A phenylalanine on one of the target's helices lay at the center of this site, within a strip of hydrophobic side chains bordered by lysines and aspartates. The target was an HTH hxlR-type domain-containing protein from Flavobacteriales, and the starting design was a 69-residue minibinder that met it through helices 1 and 3. All structures and effects described here came from computational prediction, and none was measured.

Target sequence: MNIKTGFIIKLVSNQDLKMKKQSYCPVNQSLDVIGDKWTLLIIRDIMFHGKRHFNEFLTSEEKIAKNILSDRLKKLVNTVILVKVPDESHKQKNKYILDYSGIDLIPIMIELYLWAGWTNKTSESDFNLVLEMKNSKFRFQEQLKKTLTLEIKEAFKNNDDLFKKTMKKISPGIKTIAEITKGI

Starting binder: MSISQEYKEVVFEIRENIHQPTSPAFAQRQRRLLKEMKEAYARDGDEETKEMIEVLENWMAILGVPETQ

Co-folded model of the target and the binder:
Amino acid sequence: MNIKTGFIIKLVSNQDLKMKKQSYCPVNQSLDVIGDKWTLLIIRDIMFHGKRHFNEFLTSEEKIAKNILSDRLKKLVNTVILVKVPDESHKQKNKYILDYSGIDLIPIMIELYLWAGWTNKTSESDFNLVLEMKNSKFRFQEQLKKTLTLEIKEAFKNNDDLFKKTMKKISPGIKTIAEITKGI
Amino acid sequence: MSISQEYKEVVFEIRENIHQPTSPAFAQRQRRLLKEMKEAYARDGDEETKEMIEVLENWMAILGVPETQ
């Protein structure tokens, strides 16, 4: 057990590092979950464009194909970045909302906007968003987090079955060394 | 509070803070709850309690929290 910092921490042994059986780099491990182009664009659409339904994601300017979208939404639900919620207001439709692990990606998404938005051509609306982020980054971040957190809390509050199903899922944005070793 | 209510609070807090380090105090709360749930299951064999044990054990493993100190 690793408690050298007063926190419960997980460290790879020096012997396992020397054996080089796998990459333990946190960036590499993050990319296993979110390193696909379409994954972050779907998250963007939920965070900044108000999209929640399959047909709304298809309207993205990047023109994601239906089969790719279906596969990525399934992955995001299975990796506990999204929750699939029945939509009472749309007959036979589900909506996709961010789970807590997905909400925690807000700072990363903001830094992507800031990193590219000054040096590349962008629309006036996207540039206005970049400017808002730059001028009040932490306030923007906290307000967005509050809004999205309320959405997921309301979904769990109103659906006990959803809560139980969701709590069984592992959060693969943070794969454990044990899961990686098992090939999961 | 009831075991079921404590379970919901603990699992909700784990999930809400999944990308944060687990404090020793919160790790101990998880161990106490796990022990209580296992004792309750040993008394009545309730399948819902068994499911709660399995879920908490999985999350503790993800967090690196050993079941015993």
């Amino acid at each position: 057990m690793n408690i050298k910092t007063g926190f419960i921490i997980k460290l790879v042994s020096n012997q396992d590092l020397k054996m080089k059986k796998q990459s333990y780099c946190p960036v590499n491990q993050s990319l296993d979950v979110i390193g696909d182009k379409w994954t972050l664009l779907i998250i963007r659409d939920i965070m900044f464009h108000g999209k929640r339904h399959f047909n709304e994601f298809l309207t993205s300017e990047e023109k994601i194909a239906k089969n790719i979208l279906s596969d990525r939404l399934k992955k995001l639900v299975n990796t506990v970045i999204l929750v699939k919620v029945p939509d009472e207001s749309h007959k036979q439709k589900n909506k996709y909302i961010l789970d807590y692990s997905g909400i925690d990606l807000i700072p990363i998404m903001i830094e992507l906007y800031l990193w590219a938005g000054w040096t590349n051509k962008t629309s006036e609306s996207d540039f206005n968003l970049v400017l808002e982020m730059k001028n009040s980054k932490f306030r923007f971040q906290e307000q967005l987090k509050k809004t999205l957190t309320l959405e997921i809390k309301e979904a769990f509050k109103n659906n006990d079955d959803l809560f139980k199903k969701t709590m069984k899922k592992i959060s693969p944005g943070i794969k454990t060394i044990a899961e990686i070793t098992k090939g999961i | 509070m009831s075991i079921s209510q404590e379970y919901k609070e603990v699992v909700f807090e784990i999930r809400e803070n999944i990308h944060q380090p687990t404090s020793p105090a919160f790790a101990q709360r998880q161990r106490r709850l796990l022990k209580e749930m296992k004792e309750a299951y040993a008394r009545d064999g309730d399948e819902e309690t068994k499911e709660m044990i399995e879920v908490l054990e999985n999350w503790m493993a993800i967090l690196g929290v050993p079941e015993t100190q």

Mutations always refer to the binder. Each round modified the current lead, initially the starting design, and was compared with it.

## Round 1: Helix 1 and the following loop

R15V, H19Y and Q69M together were predicted to leave binding about the same, so the lead stayed. In a shifted pose, Val15 kept arginine's contact with the target's Tyr100 but lost Met167 and the salt bridge to Asp99. Tyr19 only grazed the target's Asp104, where histidine had rested, and position 69 stayed clear of the interface. The contacts did not explain why these losses cost nothing overall.

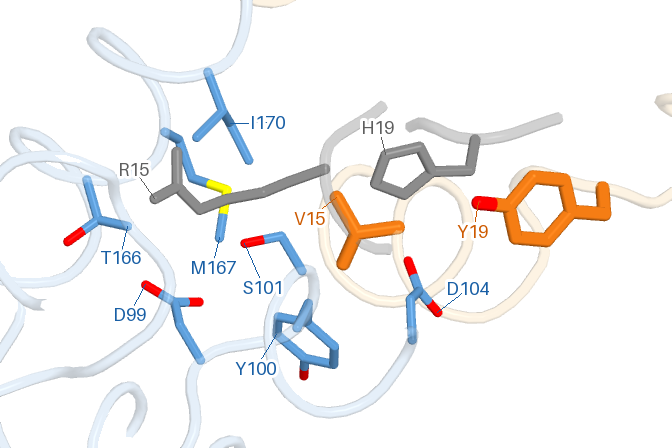
R15V and H19Y near the target's Asp99, Tyr100 and Asp104, with old side chains in gray, new ones in orange and target residues in blue. Each close-up shows one of several predicted models, with close polar atoms joined by dashes; the description keeps to bonds found in a majority of the models.

## Round 2: Positions 11 and 61

V11K with A61V was predicted to diminish binding and was dropped. The variant could not be placed reliably on the target. Val11, in helix 1, had lain against the target's Met167, while Ala61, in helix 3, had no stable contact. Putting a charge against methionine was the likelier problem.

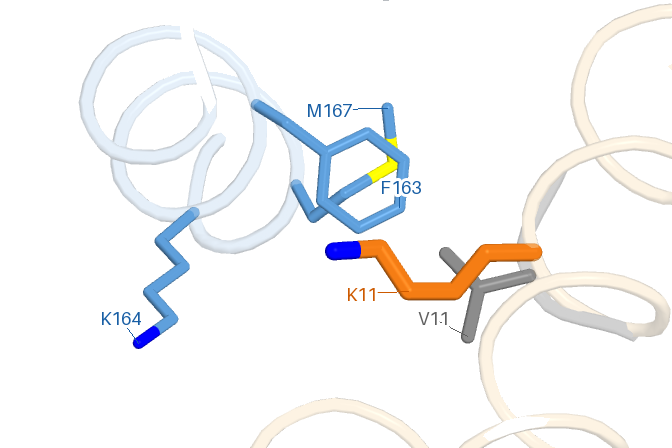
V11K, overlaid on the earlier pose, with the target's Phe163, Lys164 and Met167.

## Round 3: Two glutamates in helix 3

The E48L and E51D variant was expected to be a stronger binder and became the current lead. Leu48 gave up a salt bridge to the target's Lys164 and only brushed it, while the shorter Asp51 still paired with Lys168.

The binder also moved. Its Lys8 gained a hydrogen bond to the backbone of the target's Phe156, Val11 reached Phe163 and Phe12 reached Lys157, though His19 left Asp104. Better seating of helix 1 may have outweighed the lost salt bridge, which would be worth little if exposed to water.

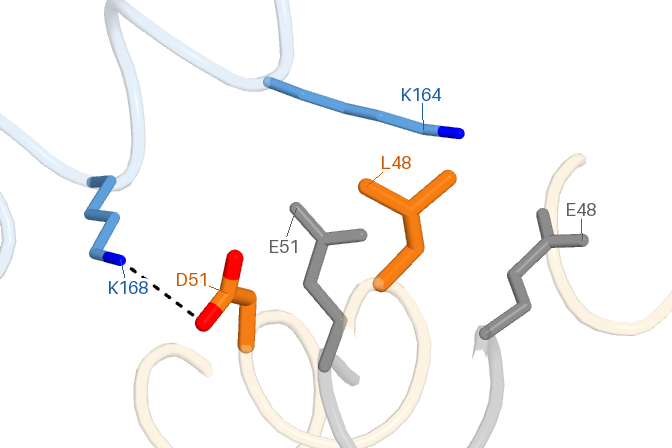
E48L and E51D beside the target's Lys164 and Lys168.

## Round 4: Positions 4 and 58

S4L plus N58D was predicted to boost binding greatly, and both were carried forward. Ser4 and Asn58 had only skimmed the target's Lys164 and Ser171, respectively. Now Leu4, early in helix 1, rested on the target's Asp160, and Asp58, in helix 3, lay against Ile174, Lys175 and Ala178. Leucine offered more packing surface, and a negative charge plausibly suited the lysine nearby.

In the adjusted pose, the binder's Glu9 formed a salt bridge with the target's Lys157, Lys8 leaned on Asp160 and Leu48 settled on Lys164. The binder's Arg15 left Met167, and Asp51 lost its bridge to Lys168. Neither mutation could be credited alone.

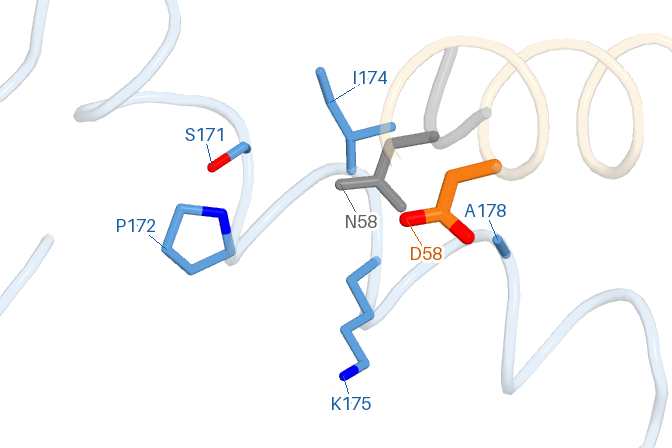
N58D with the target's Ser171, Ile174, Lys175 and Ala178.

## Round 5: Positions 7 and 48

Y7W and L48M gave what was expected to be a much weaker binder, and were discarded. Trp7, in helix 1, kept tyrosine's contact with the target's Phe163 and added Met167, while Met48 stayed on Lys164. The pose moved, however. The binder's Asp51 regained the target's Lys168, but Asp58 lost Lys175 and Ala178, and Lys8 no longer packed against Asp160. The larger ring may have levered the binder out of a better fit.

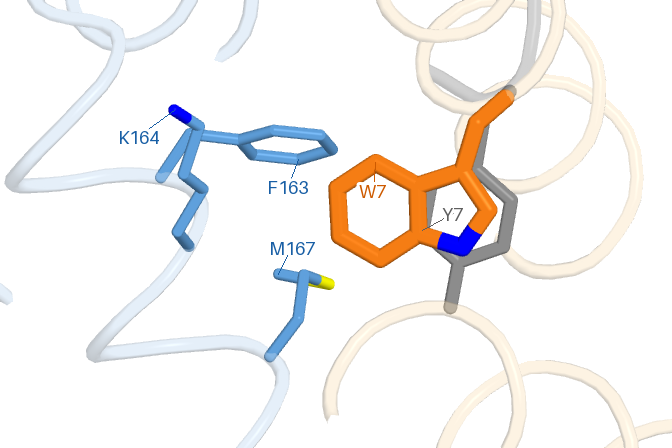
Y7W beside the target's Phe163, Lys164 and Met167.

## Round 6: Positions 4 and 61

Predicted binding diminished sharply with L4F and A61K, so the lead was unchanged. Phe4 extended beyond the target's Asp160 to Phe163 and Lys164. Ala61 had by now come to rest on the target's Lys182, but Lys61 made no lasting contact, perhaps through charge repulsion. As the binder shifted, its Val11 lost the target's Met167 and Asp58 lost Ile174. As in round 5, a larger side chain touched more of the target while established contacts slipped.

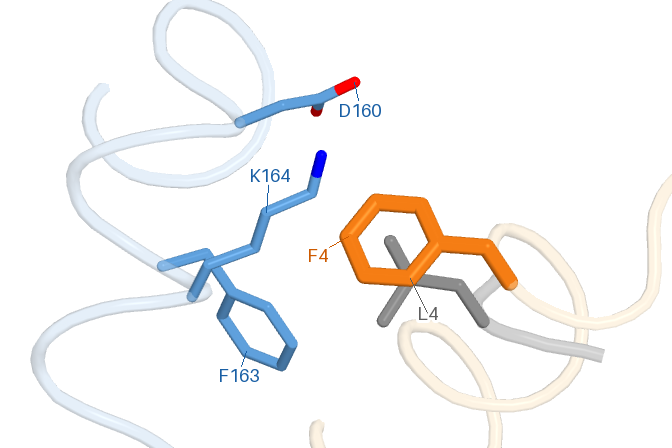
L4F with the target's Asp160, Phe163 and Lys164.

## Round 7: Positions 8 and 11

K8F with V11I was predicted to diminish binding severely and was rejected. No dependable pose emerged. In the lead, Lys8 had formed a salt bridge with the target's Asp160, hydrogen-bonded to the Phe156 backbone and laid its carbon chain on Phe163. Phenylalanine could supply neither polar interaction. Isoleucine might also have crowded the spot Val11 filled against the target's Phe163 and Met167.

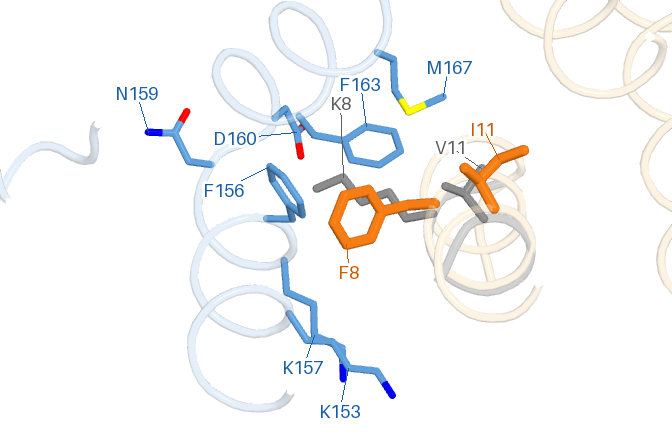
K8F and V11I, overlaid on the earlier pose, near the target's Phe156, Asp160, Phe163 and Met167.

## Round 8: Positions 15, 16 and 59

A variant carrying R15N, E16W and W59L was expected to be a weaker binder and was not kept. Asn15 touched the target's Thr5 and Tyr100 but lacked arginine's salt bridge to Asp99 and hydrogen bond to Ser101. Glu16 had hydrogen-bonded to the target's Tyr100 and paired with Lys153, whereas Trp16 lay against Lys145, Lys146 and Thr149. Leu59, in helix 3, kept Ile174 but lost Met167.

The binder's Phe12 also slid off the target's Phe156 and Lys157. The polar bonds at the end of helix 1 had probably helped hold it in register.

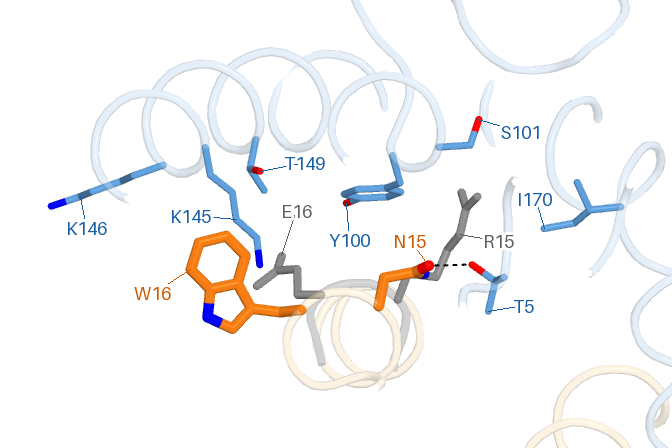
R15N and E16W among the target's Thr5, Tyr100, Lys145, Lys146 and Thr149.

## Round 9: Along helix 1

Combining E9R, F12N and E16V was predicted to diminish binding heavily, and the lead stood. The model found no convincing placement. Phe12 had nestled among the target's Tyr100, Lys153, Phe156, Lys157 and Phe163, a pocket of rings and lysine stems ill suited to a small, polar asparagine. The other mutations removed the acids paired with the target's Lys157 and Lys153, so any of the three could have contributed.

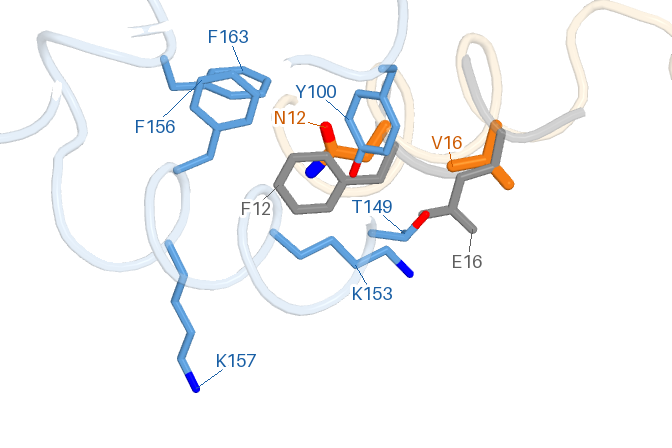
F12N and E16V with the target's Tyr100, Lys153, Phe156 and Phe163.

## Round 10: Positions 12 and 62

With F12W and I62V, the design was expected to be a far weaker binder and was set aside. Its pose was too uncertain to read. Tryptophan may have been too large for the pocket Phe12 occupied. Valine also trimmed a carbon from Ile62, which had joined helix 3 to the target's Ile174, Ile177 and Ala178.

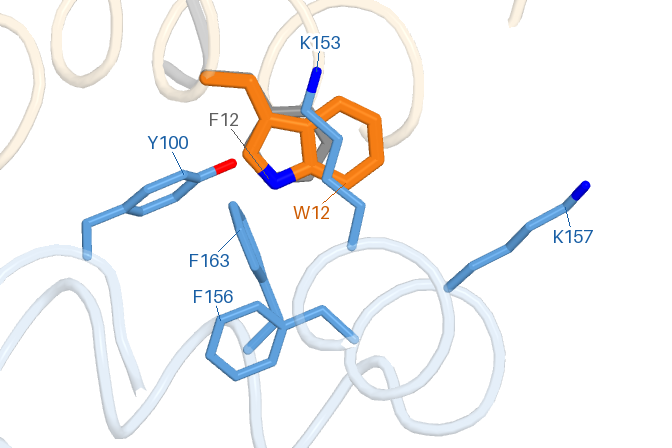
F12W beside the target's Tyr100, Lys153, Phe156, Lys157 and Phe163.

## Round 11: Positions 8 and 58

K8L and D58N were predicted to diminish binding steeply and were not adopted. The complex could not be modelled with confidence. Leucine could imitate the greasy stem of Lys8, but not the charged tip that engaged the target's Asp160 and Phe156 backbone. Returning to Asn58 also removed the negative charge beside the target's Lys175.

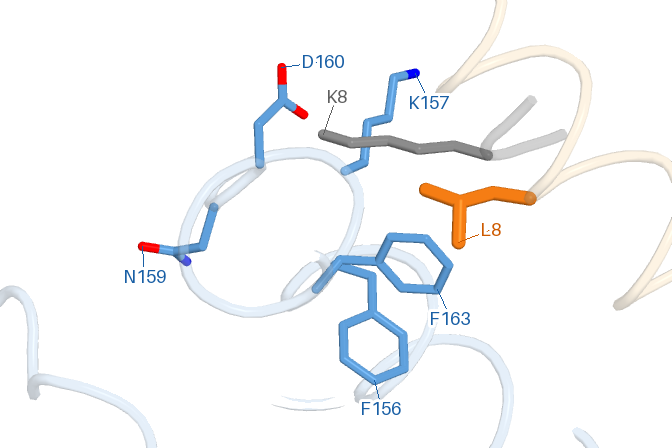
K8L near the target's Phe156, Asp160 and Phe163.

## Round 12: Two valines

A much weaker binder was expected from K8V with I62V, and the lead remained. Again there was no trustworthy pose. Valine lacked the reach and charge that Lys8 had brought to the target's Asp160, and Val62 offered less surface to Ile174 and Ile177. All three hydrophobic replacements for Lys8 had fared badly, suggesting that its amine mattered, although each came with a second mutation.

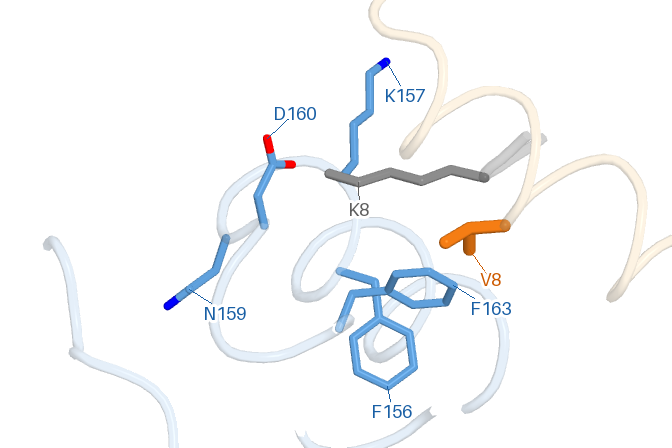
K8V near the target's Phe156, Asp160 and Phe163.

## Round 13: Positions 4, 12 and 55

L4K, F12Y and V55P were together predicted to diminish binding drastically and were abandoned. The binder had no well-defined position. Val55 had only lightly touched the target's Met167, Ser171 and Ile174, but a proline there could have kinked helix 3. Tyr12 added a hydroxyl to the ring in the largely nonpolar pocket, and Lys4 replaced the leucine on the target's Asp160. With the proline present, little could be concluded about either.

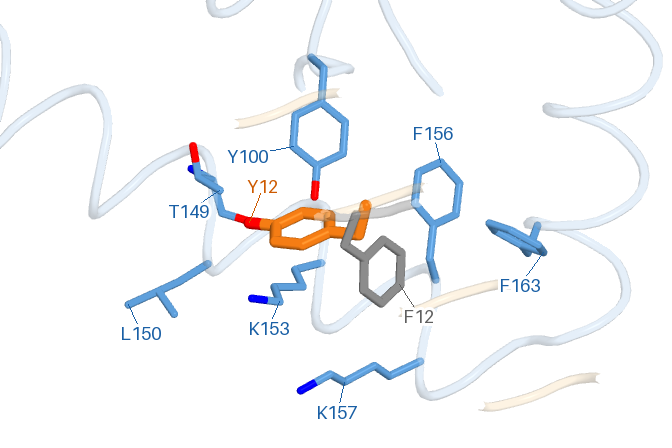
F12Y, overlaid on the earlier pose, with the target's Tyr100, Lys153, Phe156 and Phe163.

## Round 14: Positions 26, 59 and 61

F26N, W59Y and A61V were predicted to boost binding, and this variant became the current lead. Where alanine had touched only the target's Lys182, Val61 also covered Ala178 and Thr181. Tyr59 kept the target's Ile174 while giving up Met167, and position 26, in helix 2, stayed away from the target.

The extra packing by valine was a plausible source of the gain, though it was not tested alone. A61V had also appeared in round 2, but alongside V11K and before position 61 had reached the target.

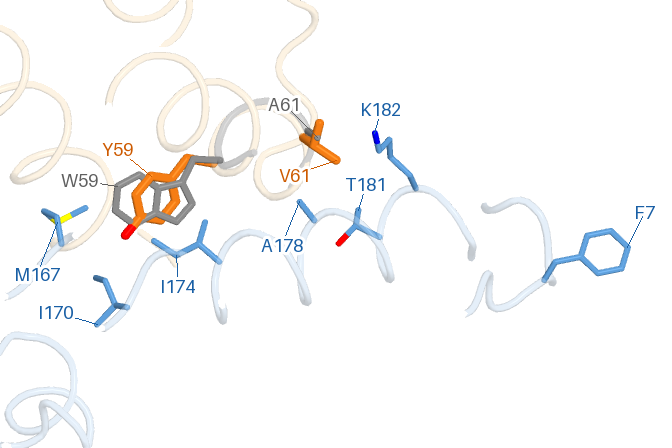
W59Y and A61V with the target's Met167, Ile174, Ala178, Thr181 and Lys182.

## Round 15: Two glutamates in helix 1

Binding was predicted to diminish greatly with E9D and E16I, and neither was retained. Asp9 kept the charge but lost the salt bridge to the target's Lys157, presumably for lack of reach. Ile16 stayed on the target's Thr149 and made a backbone hydrogen bond to Lys145, but lost Tyr100 and Lys153. The damage spread, as the binder's Phe12 left the target's Lys157 and Phe163, and Arg15 lost its bridge to Asp99.

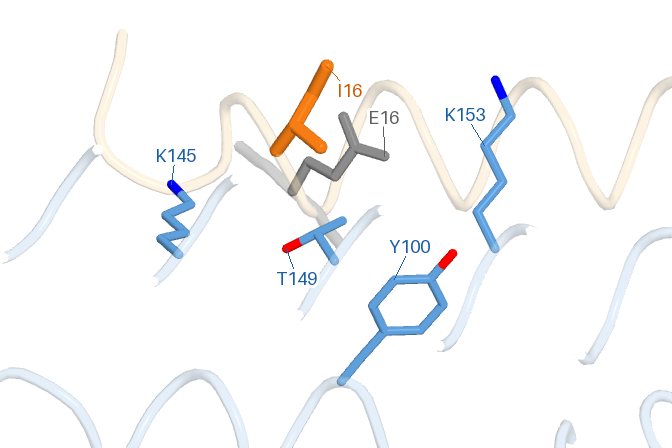
E16I with the target's Tyr100, Lys145, Thr149 and Lys153.

## Round 16: Positions 36 and 59

E36S with Y59F was expected to bind about as well as the current lead, which was kept. Position 36, in helix 2, had no stable target contact either way. Phe59 lay on the target's Ile174 as tyrosine had, suggesting that the hydroxyl added little.

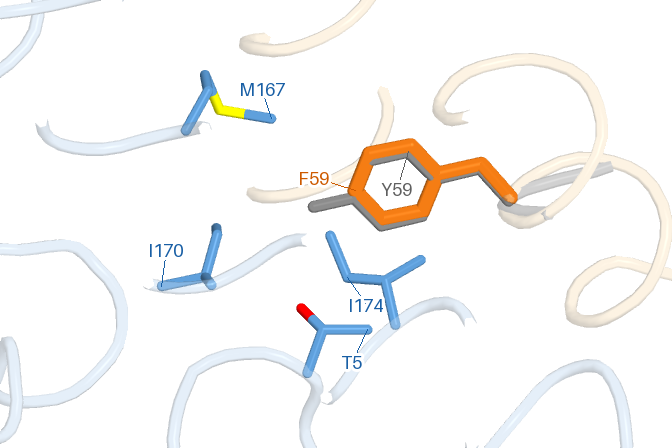
Y59F near the target's Met167, Ile170 and Ile174.

## What the predictions favored

The best design came from round 14 and carried S4L, F26N, E48L, E51D, N58D, W59Y and A61V. It had a confidently modelled interface and was expected to be a far stronger binder than the starting design.

Final binder: MSILQEYKEVVFEIRENIHQPTSPANAQRQRRLLKEMKEAYARDGDELTKDMIEVLEDYMVILGVPETQ

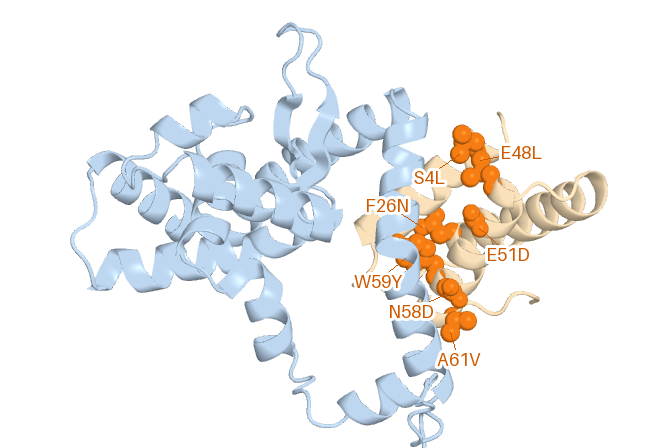
The final complex, with the target in pale blue, the binder in pale orange and side chains that differ from the start as orange spheres.

On helix 1, the predictions favored a hydrophobic center ringed by matched charges. The binder's Phe12 filled the pocket formed by the target's Tyr100, Phe156 and Phe163, with Tyr7 and Val11 covering the Phe163 and Met167 patch and Leu4 resting on Asp160. Around them, long charged side chains paired binder with target: Lys8 with Asp160, Glu9 with Lys157, Glu16 with Lys153 and Arg15 with Asp99, although Arg15 had seemed replaceable in the starting design.

On helix 3, they favored leucine at 48 against the target's Lys164, aspartate at 58 beside Lys175, tyrosine or phenylalanine at 59 on Ile174, and Val61 and Ile62 along the stretch from Ile174 to Lys182.

Because mutations came in groups, the cautions were inferences. The predictions argued against replacing Phe12, making positions 8 or 16 hydrophobic, shortening Glu9 or Ile62, adding bulkier rings at 4 or 7, placing lysine at 11 or 61, and putting proline within helix 3.